Interviewer: Which surface does this nanobody cover on its target, ribosomal protein L7Ae from Lutispora thermophila?

The target: MLGMAYKAGQVVTGEDTTRNAIRKNRVKLLIIAEDASDNTKKRFINSSVYYNVPYVICLTKIEMSRSLGQKIRSVAGIIDEGIAKYLMNLVENCV

The starting nanobody: QVQLVESGGGLVQTGDSLRLSCAASGRTSSDYDMGWFRQAPGKERELVAAILDDNVDPYYADFAKGRFTISRDNAKNMLYLRMSSLKPEDTAVYYCAAWRRGMFSTNEEYINYWGQGTQVTVSS

Predicted starting complex, target first:
Amino acid sequence: MLGMAYKAGQVVTGEDTTRNAIRKNRVKLLIIAEDASDNTKKRFINSSVYYNVPYVICLTKIEMSRSLGQKIRSVAGIIDEGIAKYLMNLVENCV
Amino acid sequence: QVQLVESGGGLVQTGDSLRLSCAASGRTSSDYDMGWFRQAPGKERELVAAILDDNVDPYYADFAKGRFTISRDNAKNMLYLRMSSLKPEDTAVYYCAAWRRGMFSTNEEYINYWGQGTQVTVSS
Repeated sequence: MLGMAYKAGQVVTGEDTTRNAIRKNRVKLLIIAEDASDNTKKRFINSSVYYNVPYVICLTKIEMSRSLGQKIRSVAGIIDEGIAKYLMNLVENCV
Repeated sequence: QVQLVESGGGLVQTGDSLRLSCAASGRTSSDYDMGWFRQAPGKERELVAAILDDNVDPYYADFAKGRFTISRDNAKNMLYLRMSSLKPEDTAVYYCAAWRRGMFSTNEEYINYWGQGTQVTVSS
């Protein structure tokens, strides 16, 4: 699911890019890797709550990179509301 | 299912402190995260503070920073809110809330359980 959404331009990754997308109200769901550093979790949890963006802590960085097809990433921002809602309903498998 | 019961509210003076408690029953602490919301008359319910991750400091709304402290005792299944330097603007019903661990939204749709609320009234 994430890999196809990424190729379709419906997912942003990278800390700076995702943070900017959150501030611009583009992100409909934030995914934070389970093994992200405490500093990364703090930064993105605080931003997500401040900007009223739902978040889930789900997937390891390795699992996320496999889903996205390349780089090790700590966060992913889902741009599409339909994909975000679908992933939220699947969240029970992550937590 | 989880039941949440708040206590500790009351009528106080500006500048006073209060400690709210929330007793949780019917679950283990590993299943749910918890936080406090409040609702003033004629306003929407708003987040006050939440414990969102074991290794991250609790989140506080801007109005709560420096004045309120949230804490959780997992052994007793208790959530606390210590409020200091209270102002008339803090007058509200305070609600304990619980939701699935590892996710959060300020949208109440994702809040699984609410307490009945406890009234805090701060007079001039």

Designer: It covers a helix bearing Lys41, Lys42, Ile45 and Val49, a loop and strand from Asn52 to Ile57, and another helix bearing Met88. CDR2 lies against the first helix, while CDR3 pairs with the strand through backbone hydrogen bonds. Numbering is sequential along each chain. All structures and binding effects here are computed, not measured.

Interviewer: What does Y110E in CDR3 do?

Designer: Predicted affinity falls sharply. Binder Tyr110 rests against target Met88, and with glutamate the nanobody cannot be placed reliably. A charged carboxylate is probably a poor partner for that nonpolar side chain.

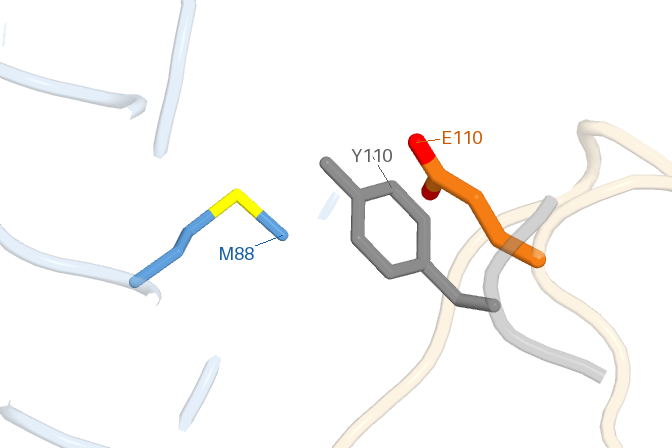
Y110E near target Met88, with the old side chain gray, the new one orange and target residues blue. Only one of the repeated predictions is pictured each time, with dashes for its possible hydrogen bonds; the text counts only contacts that most of the models share.

Interviewer: And F104I with T106H, also in CDR3?

Designer: The pair is computed to be strongly unfavorable. Binder Phe104 lies against target Val49 and Tyr55, bonding to the latter's backbone, while binder Thr106 hydrogen-bonds to target Asn52. The mutant has no dependable pose, and either substitution could be responsible.

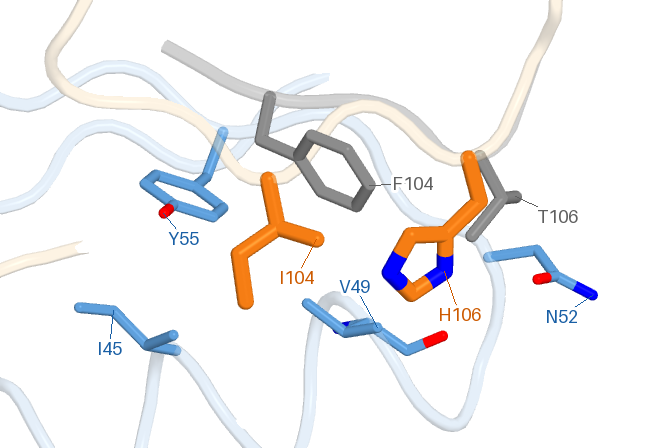
F104I and T106H laid onto the earlier pose, with target Val49, Asn52 and Tyr55.

Interviewer: What about M103R in the same loop?

Designer: The modelled interface improves, making this mutant the reference. Methionine touches target Val56 and Met88. Arginine keeps the Val56 contact and forms a salt bridge with target Glu92, so its long stem and charged tip both seem useful.

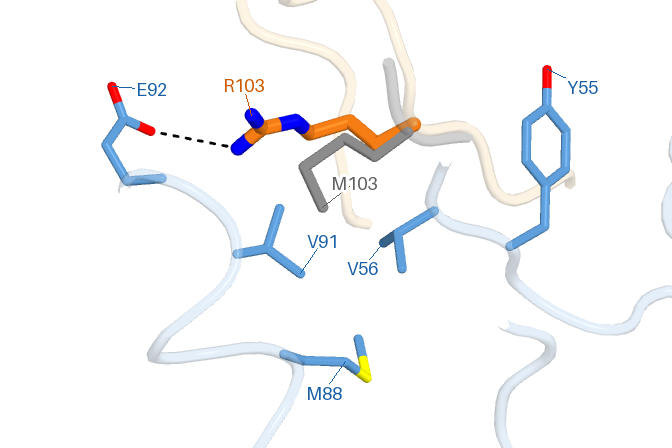
M103R with target Val56, Met88 and Glu92.

Interviewer: How does nearby S105K fare?

Designer: Predicted affinity drops steeply. Binder Ser105 sits against target Pro54, where a long, charged lysine may not fit, though no trustworthy pose emerges to show this.

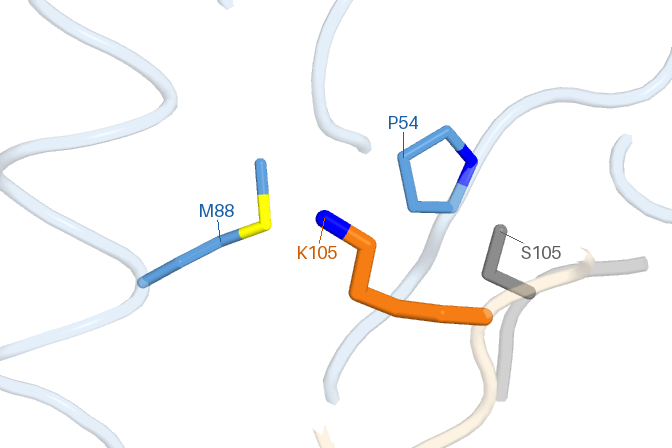
S105K with target Pro54 and Met88.

Interviewer: And F104D?

Designer: The modelled interface deteriorates badly, leaving the placement uncertain. Aspartate presumably cannot replace the ring's nonpolar contact with target Val49 and Tyr55.

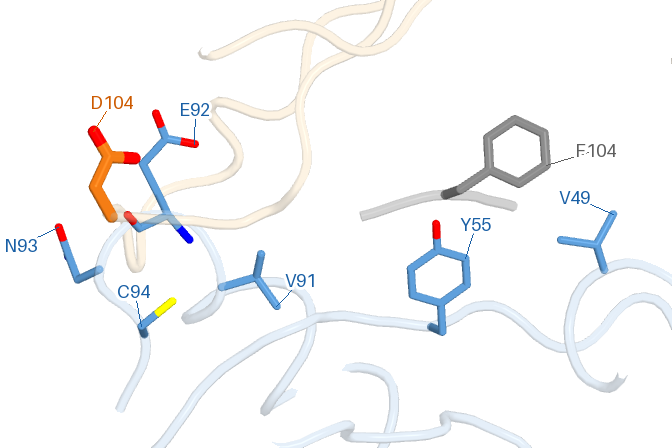
F104D laid onto the earlier pose, with target Val49 and Tyr55.

Interviewer: What happens in CDR2 with D54E and N55L?

Designer: Predicted affinity rises, and both join the reference. Neither acid at binder position 54 makes a steady contact. Binder Leu55 keeps asparagine's contact with target Asp38 and adds Lys41, perhaps using the lysine's hydrocarbon stem. The pose also shifts, with binder Asp53 and Val56 meeting target Ile45 as binder Leu52 leaves it, so credit cannot be assigned.

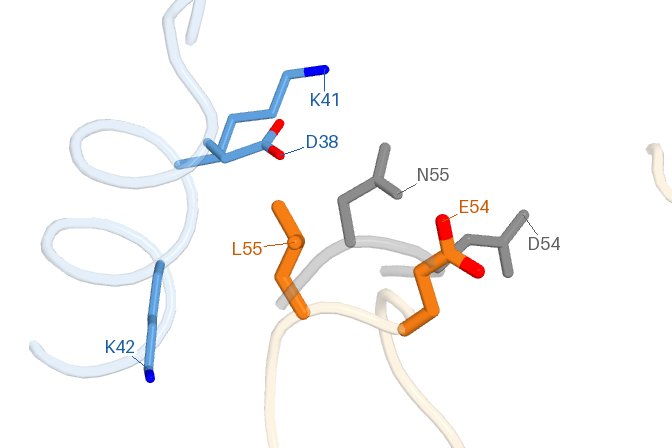
N55L and D54E with target Asp38, Lys41 and Lys42.

Interviewer: What of R103D with Y110N?

Designer: Together they are computed to be highly unfavorable. In the reference both binder residues touch target Met88, with Arg103 now hydrogen-bonding to its backbone. The mutant has no reliable placement. Short polar side chains may leave that patch uncovered, and aspartate could repel target Glu92.

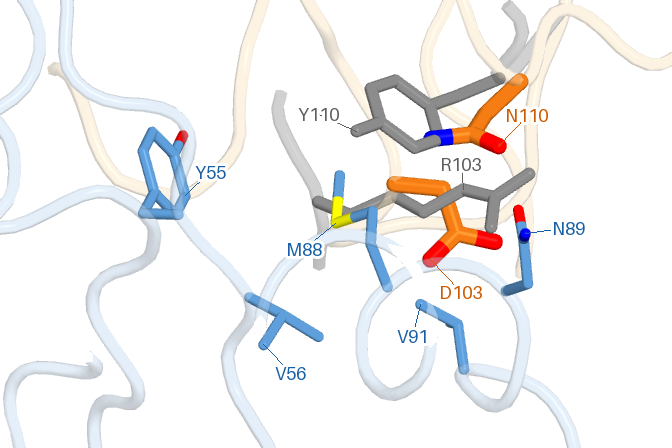
R103D and Y110N laid onto the earlier pose, with target Val56 and Met88.

Interviewer: And the reversion R103M?

Designer: Predicted affinity is about unchanged, so arginine stays. Methionine loses the hydrogen bond but touches target Val56, Met88, Val91 and Glu92. Binder Arg100 also gains bonds to the backbone of target Ile57 and Val91, which may compensate. A positive charge at 103 appears dispensable in this setting.

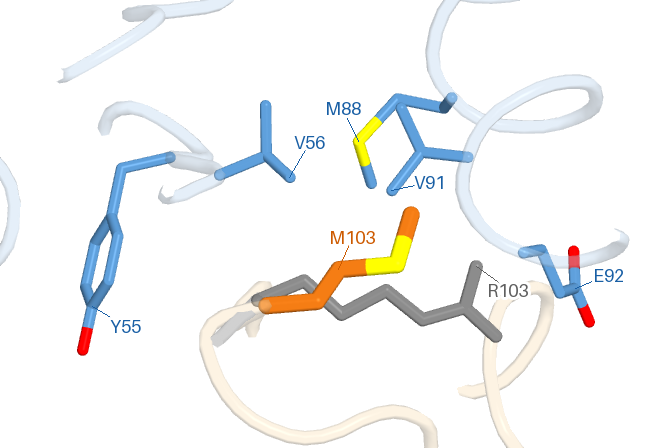
R103M with target Val56, Met88, Val91 and Glu92.

Interviewer: What comes of V56P in CDR2 with Y110F in CDR3?

Designer: The modelled interface improves, and both are carried forward. Binder Pro56 keeps valine's contact with target Lys42 but loses Ile45. Binder Phe110, lacking the hydroxyl, reaches target Val56 as well as Met88. The pose moves again, bringing binder Glu54 against target Ile45 and Ile57, and binder Leu55 from target Asp38 and Lys41 to Lys42. A stiffer loop or better nonpolar contact could explain the gain.

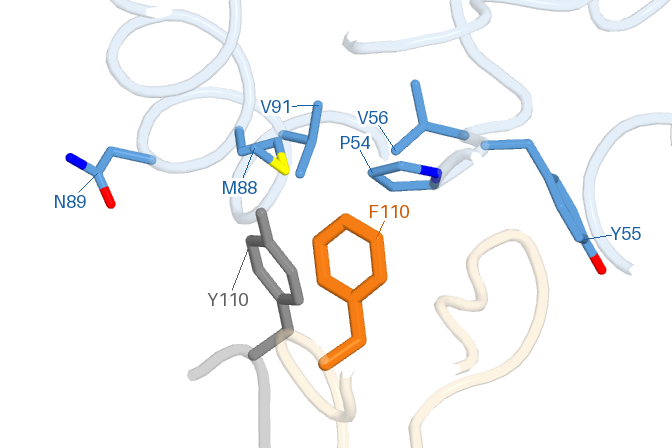
Y110F with target Val56 and Met88.

Interviewer: How about S105G with E109R, both in CDR3?

Designer: Predicted affinity falls a long way. Glycine loses serine's contact with target Pro54 and only grazes target Tyr55. Binder Glu109 brushes target Pro54 and Met88, whereas arginine finds no steady partner. Binder Phe104 leaves target Val49 and Tyr55, and the bond to target Asn52 disappears, suggesting that the loop slips out of position.

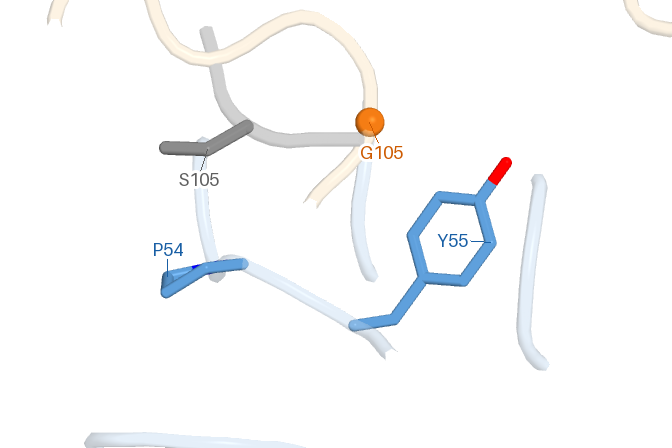
S105G with target Pro54 and Tyr55.

Interviewer: And R100K with T106F in that loop?

Designer: This mutant is computed to be unfavorable. Lysine loses arginine's faint contact with target Val95. Binder Phe106 touches target Val49, Asn52 and Val53, but cannot make threonine's hydrogen bond. Its bulk may disturb the fit, since contacts with target Lys42 and Pro54 are lost elsewhere, though its share is not isolated.

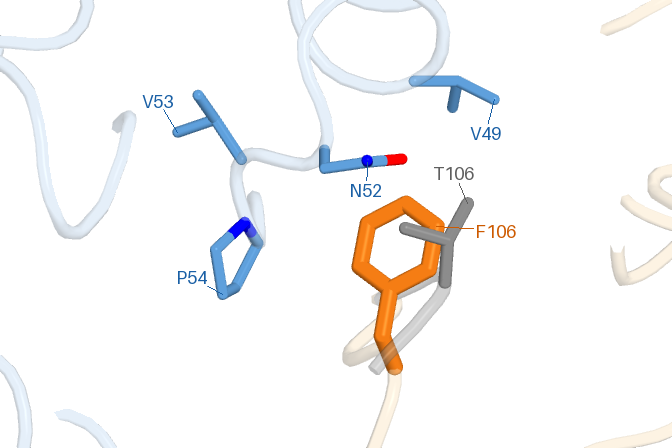
T106F with target Val49, Asn52 and Val53.

Interviewer: What does T106A with E109Q do?

Designer: The modelled interface holds about level, and the reference stands. Alanine gives up the hydrogen bond and only skims target Val49 and Asn52. Binder Gln109 settles against target Pro54 and Met88, and binder Phe110 also reaches that proline. Either the bond matters little or these gains offset it.

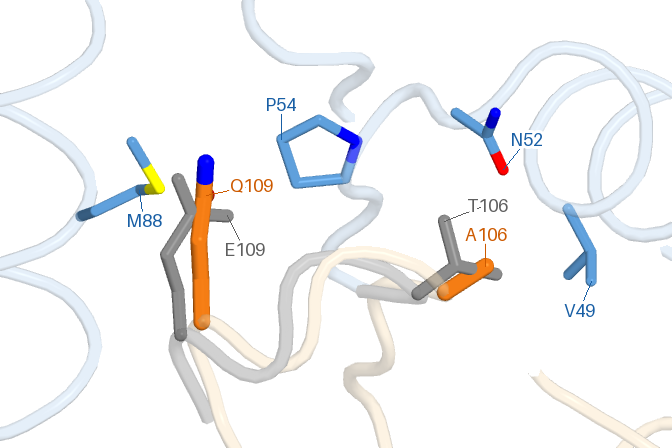
T106A and E109Q with target Val49, Asn52, Pro54 and Met88.

Interviewer: What about L55R with F104R?

Designer: Predicted affinity plunges, and no credible pose is found. Binder Leu55 lies against target Lys42 and Ile45, where arginine might be repelled by the lysine. Removing the Phe104 ring probably costs nonpolar contact too.

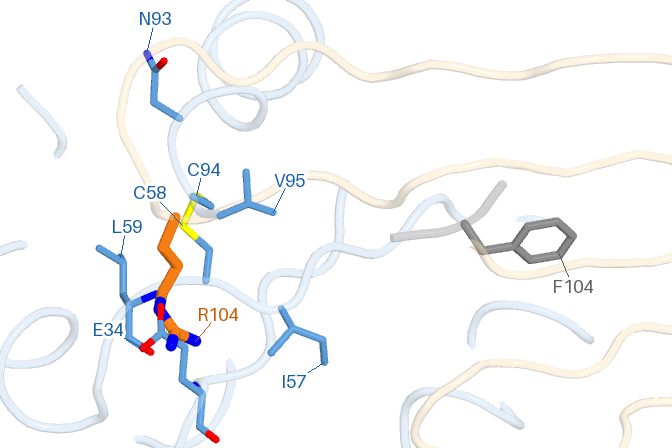
F104R laid onto the earlier pose, with target Ile57, Cys94 and Val95.

Interviewer: And Y59F in CDR2 with R103F?

Designer: The modelled interface deteriorates greatly. Binder Phe59 touches target Val49 and Tyr50 but loses tyrosine's hydrogen bond to the Tyr50 backbone. Binder Phe103 touches target Val56, Met88 and Val91 but loses arginine's current bond to the Val91 backbone. Because methionine is tolerated at 103, that second loss seems insufficient. The rigid ring or the missing hydroxyl may matter more.

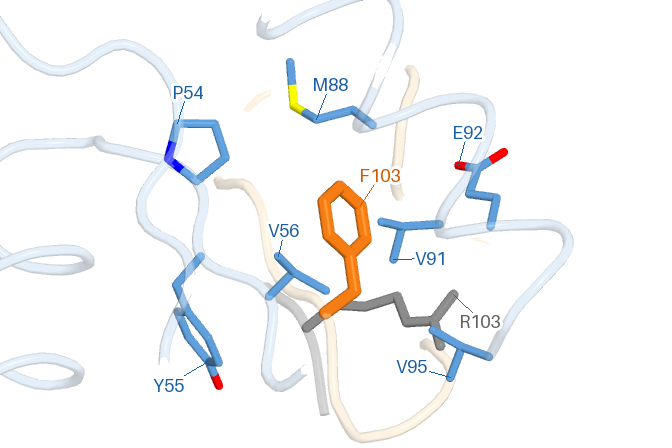
R103F with target Val56, Met88 and Val91.

Interviewer: How does F104Y with E109V fare?

Designer: It is computed to be very unfavorable. Binder Tyr104 retains the contacts with target Val49 and Tyr55, including the backbone bond, while binder Val109 loses only light contact with target Pro54 and Met88. The contacts do not explain so large a drop.

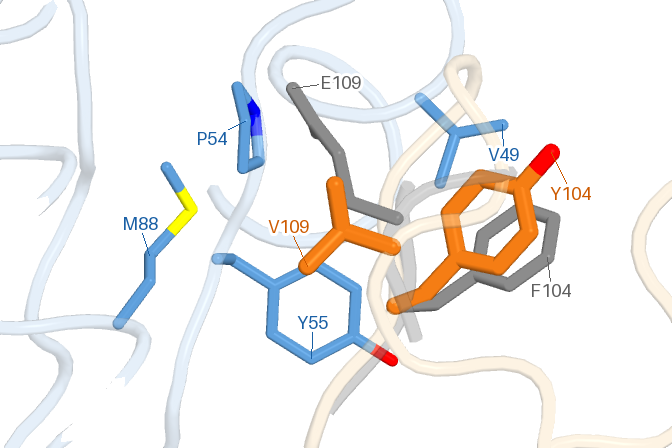
F104Y and E109V with target Val49, Pro54, Tyr55 and Met88.

Interviewer: And L52I in CDR2 with R101K in CDR3?

Designer: Predicted affinity rises, and both enter the reference. Binder Leu52 only grazes target Ile45, Val49 and Tyr55, whereas isoleucine sits firmly against Ile45. Binder Lys101 brushes target Val95, where arginine has no steady contact. A snugger nonpolar fit is plausible, but neither substitution appears alone.

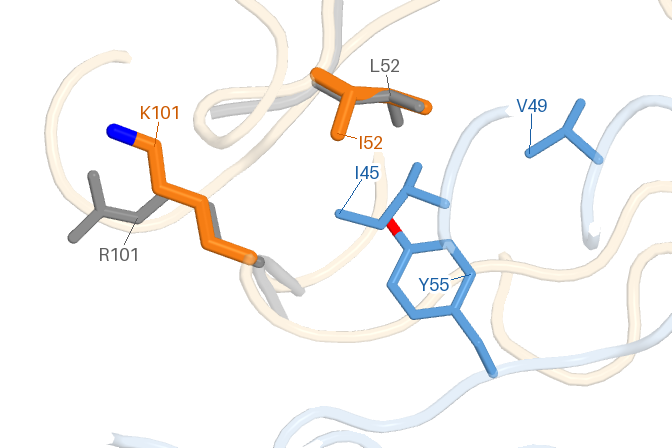
L52I with target Ile45, Val49 and Tyr55.

Interviewer: Which design is best overall?

Designer: That mutant, with predicted affinity far above the start and a confidently modelled interface. It carries L52I, D54E, N55L, V56P, R101K, M103R and Y110F.

Its sequence: QVQLVESGGGLVQTGDSLRLSCAASGRTSSDYDMGWFRQAPGKERELVAAIIDELPDPYYADFAKGRFTISRDNAKNMLYLRMSSLKPEDTAVYYCAAWRKGRFSTNEEFINYWGQGTQVTVSS

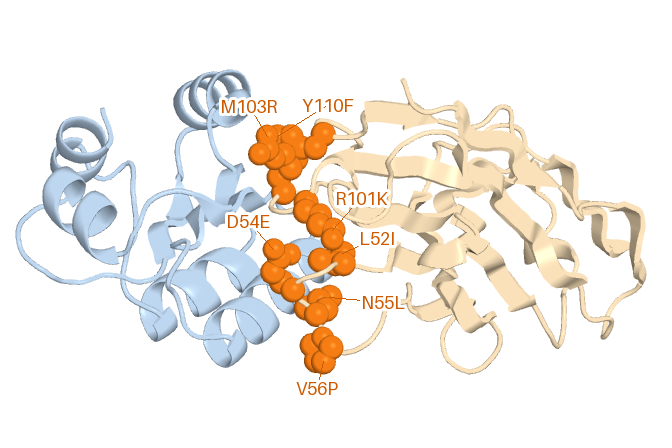
The final complex, with the target pale blue, the binder pale orange and side chains that differ from the start as orange spheres.

Interviewer: What does this target want from a binder?

Designer: The predictions favor CDR3 paired with the target strand, binder Gly102 bonding to Ile57 and binder Phe104 to Tyr55. They favor phenylalanine at 104, a small serine at 105 against target Pro54, and an aromatic ring at 110 over target Met88. Position 103 suits a long, flexible arginine or methionine, while 106 accepts threonine or, alongside Gln109, alanine. In CDR2, nonpolar Ile52, Leu55 and Pro56 suit the target helix around Lys42 and Ile45, with binder Tyr59 on target Val49.

The clearest things to avoid, by these predictions, are an acid at binder position 104 or 110 and lysine at 105. Every mutant replacing Phe104 is computed to be much worse, although only aspartate appears on its own.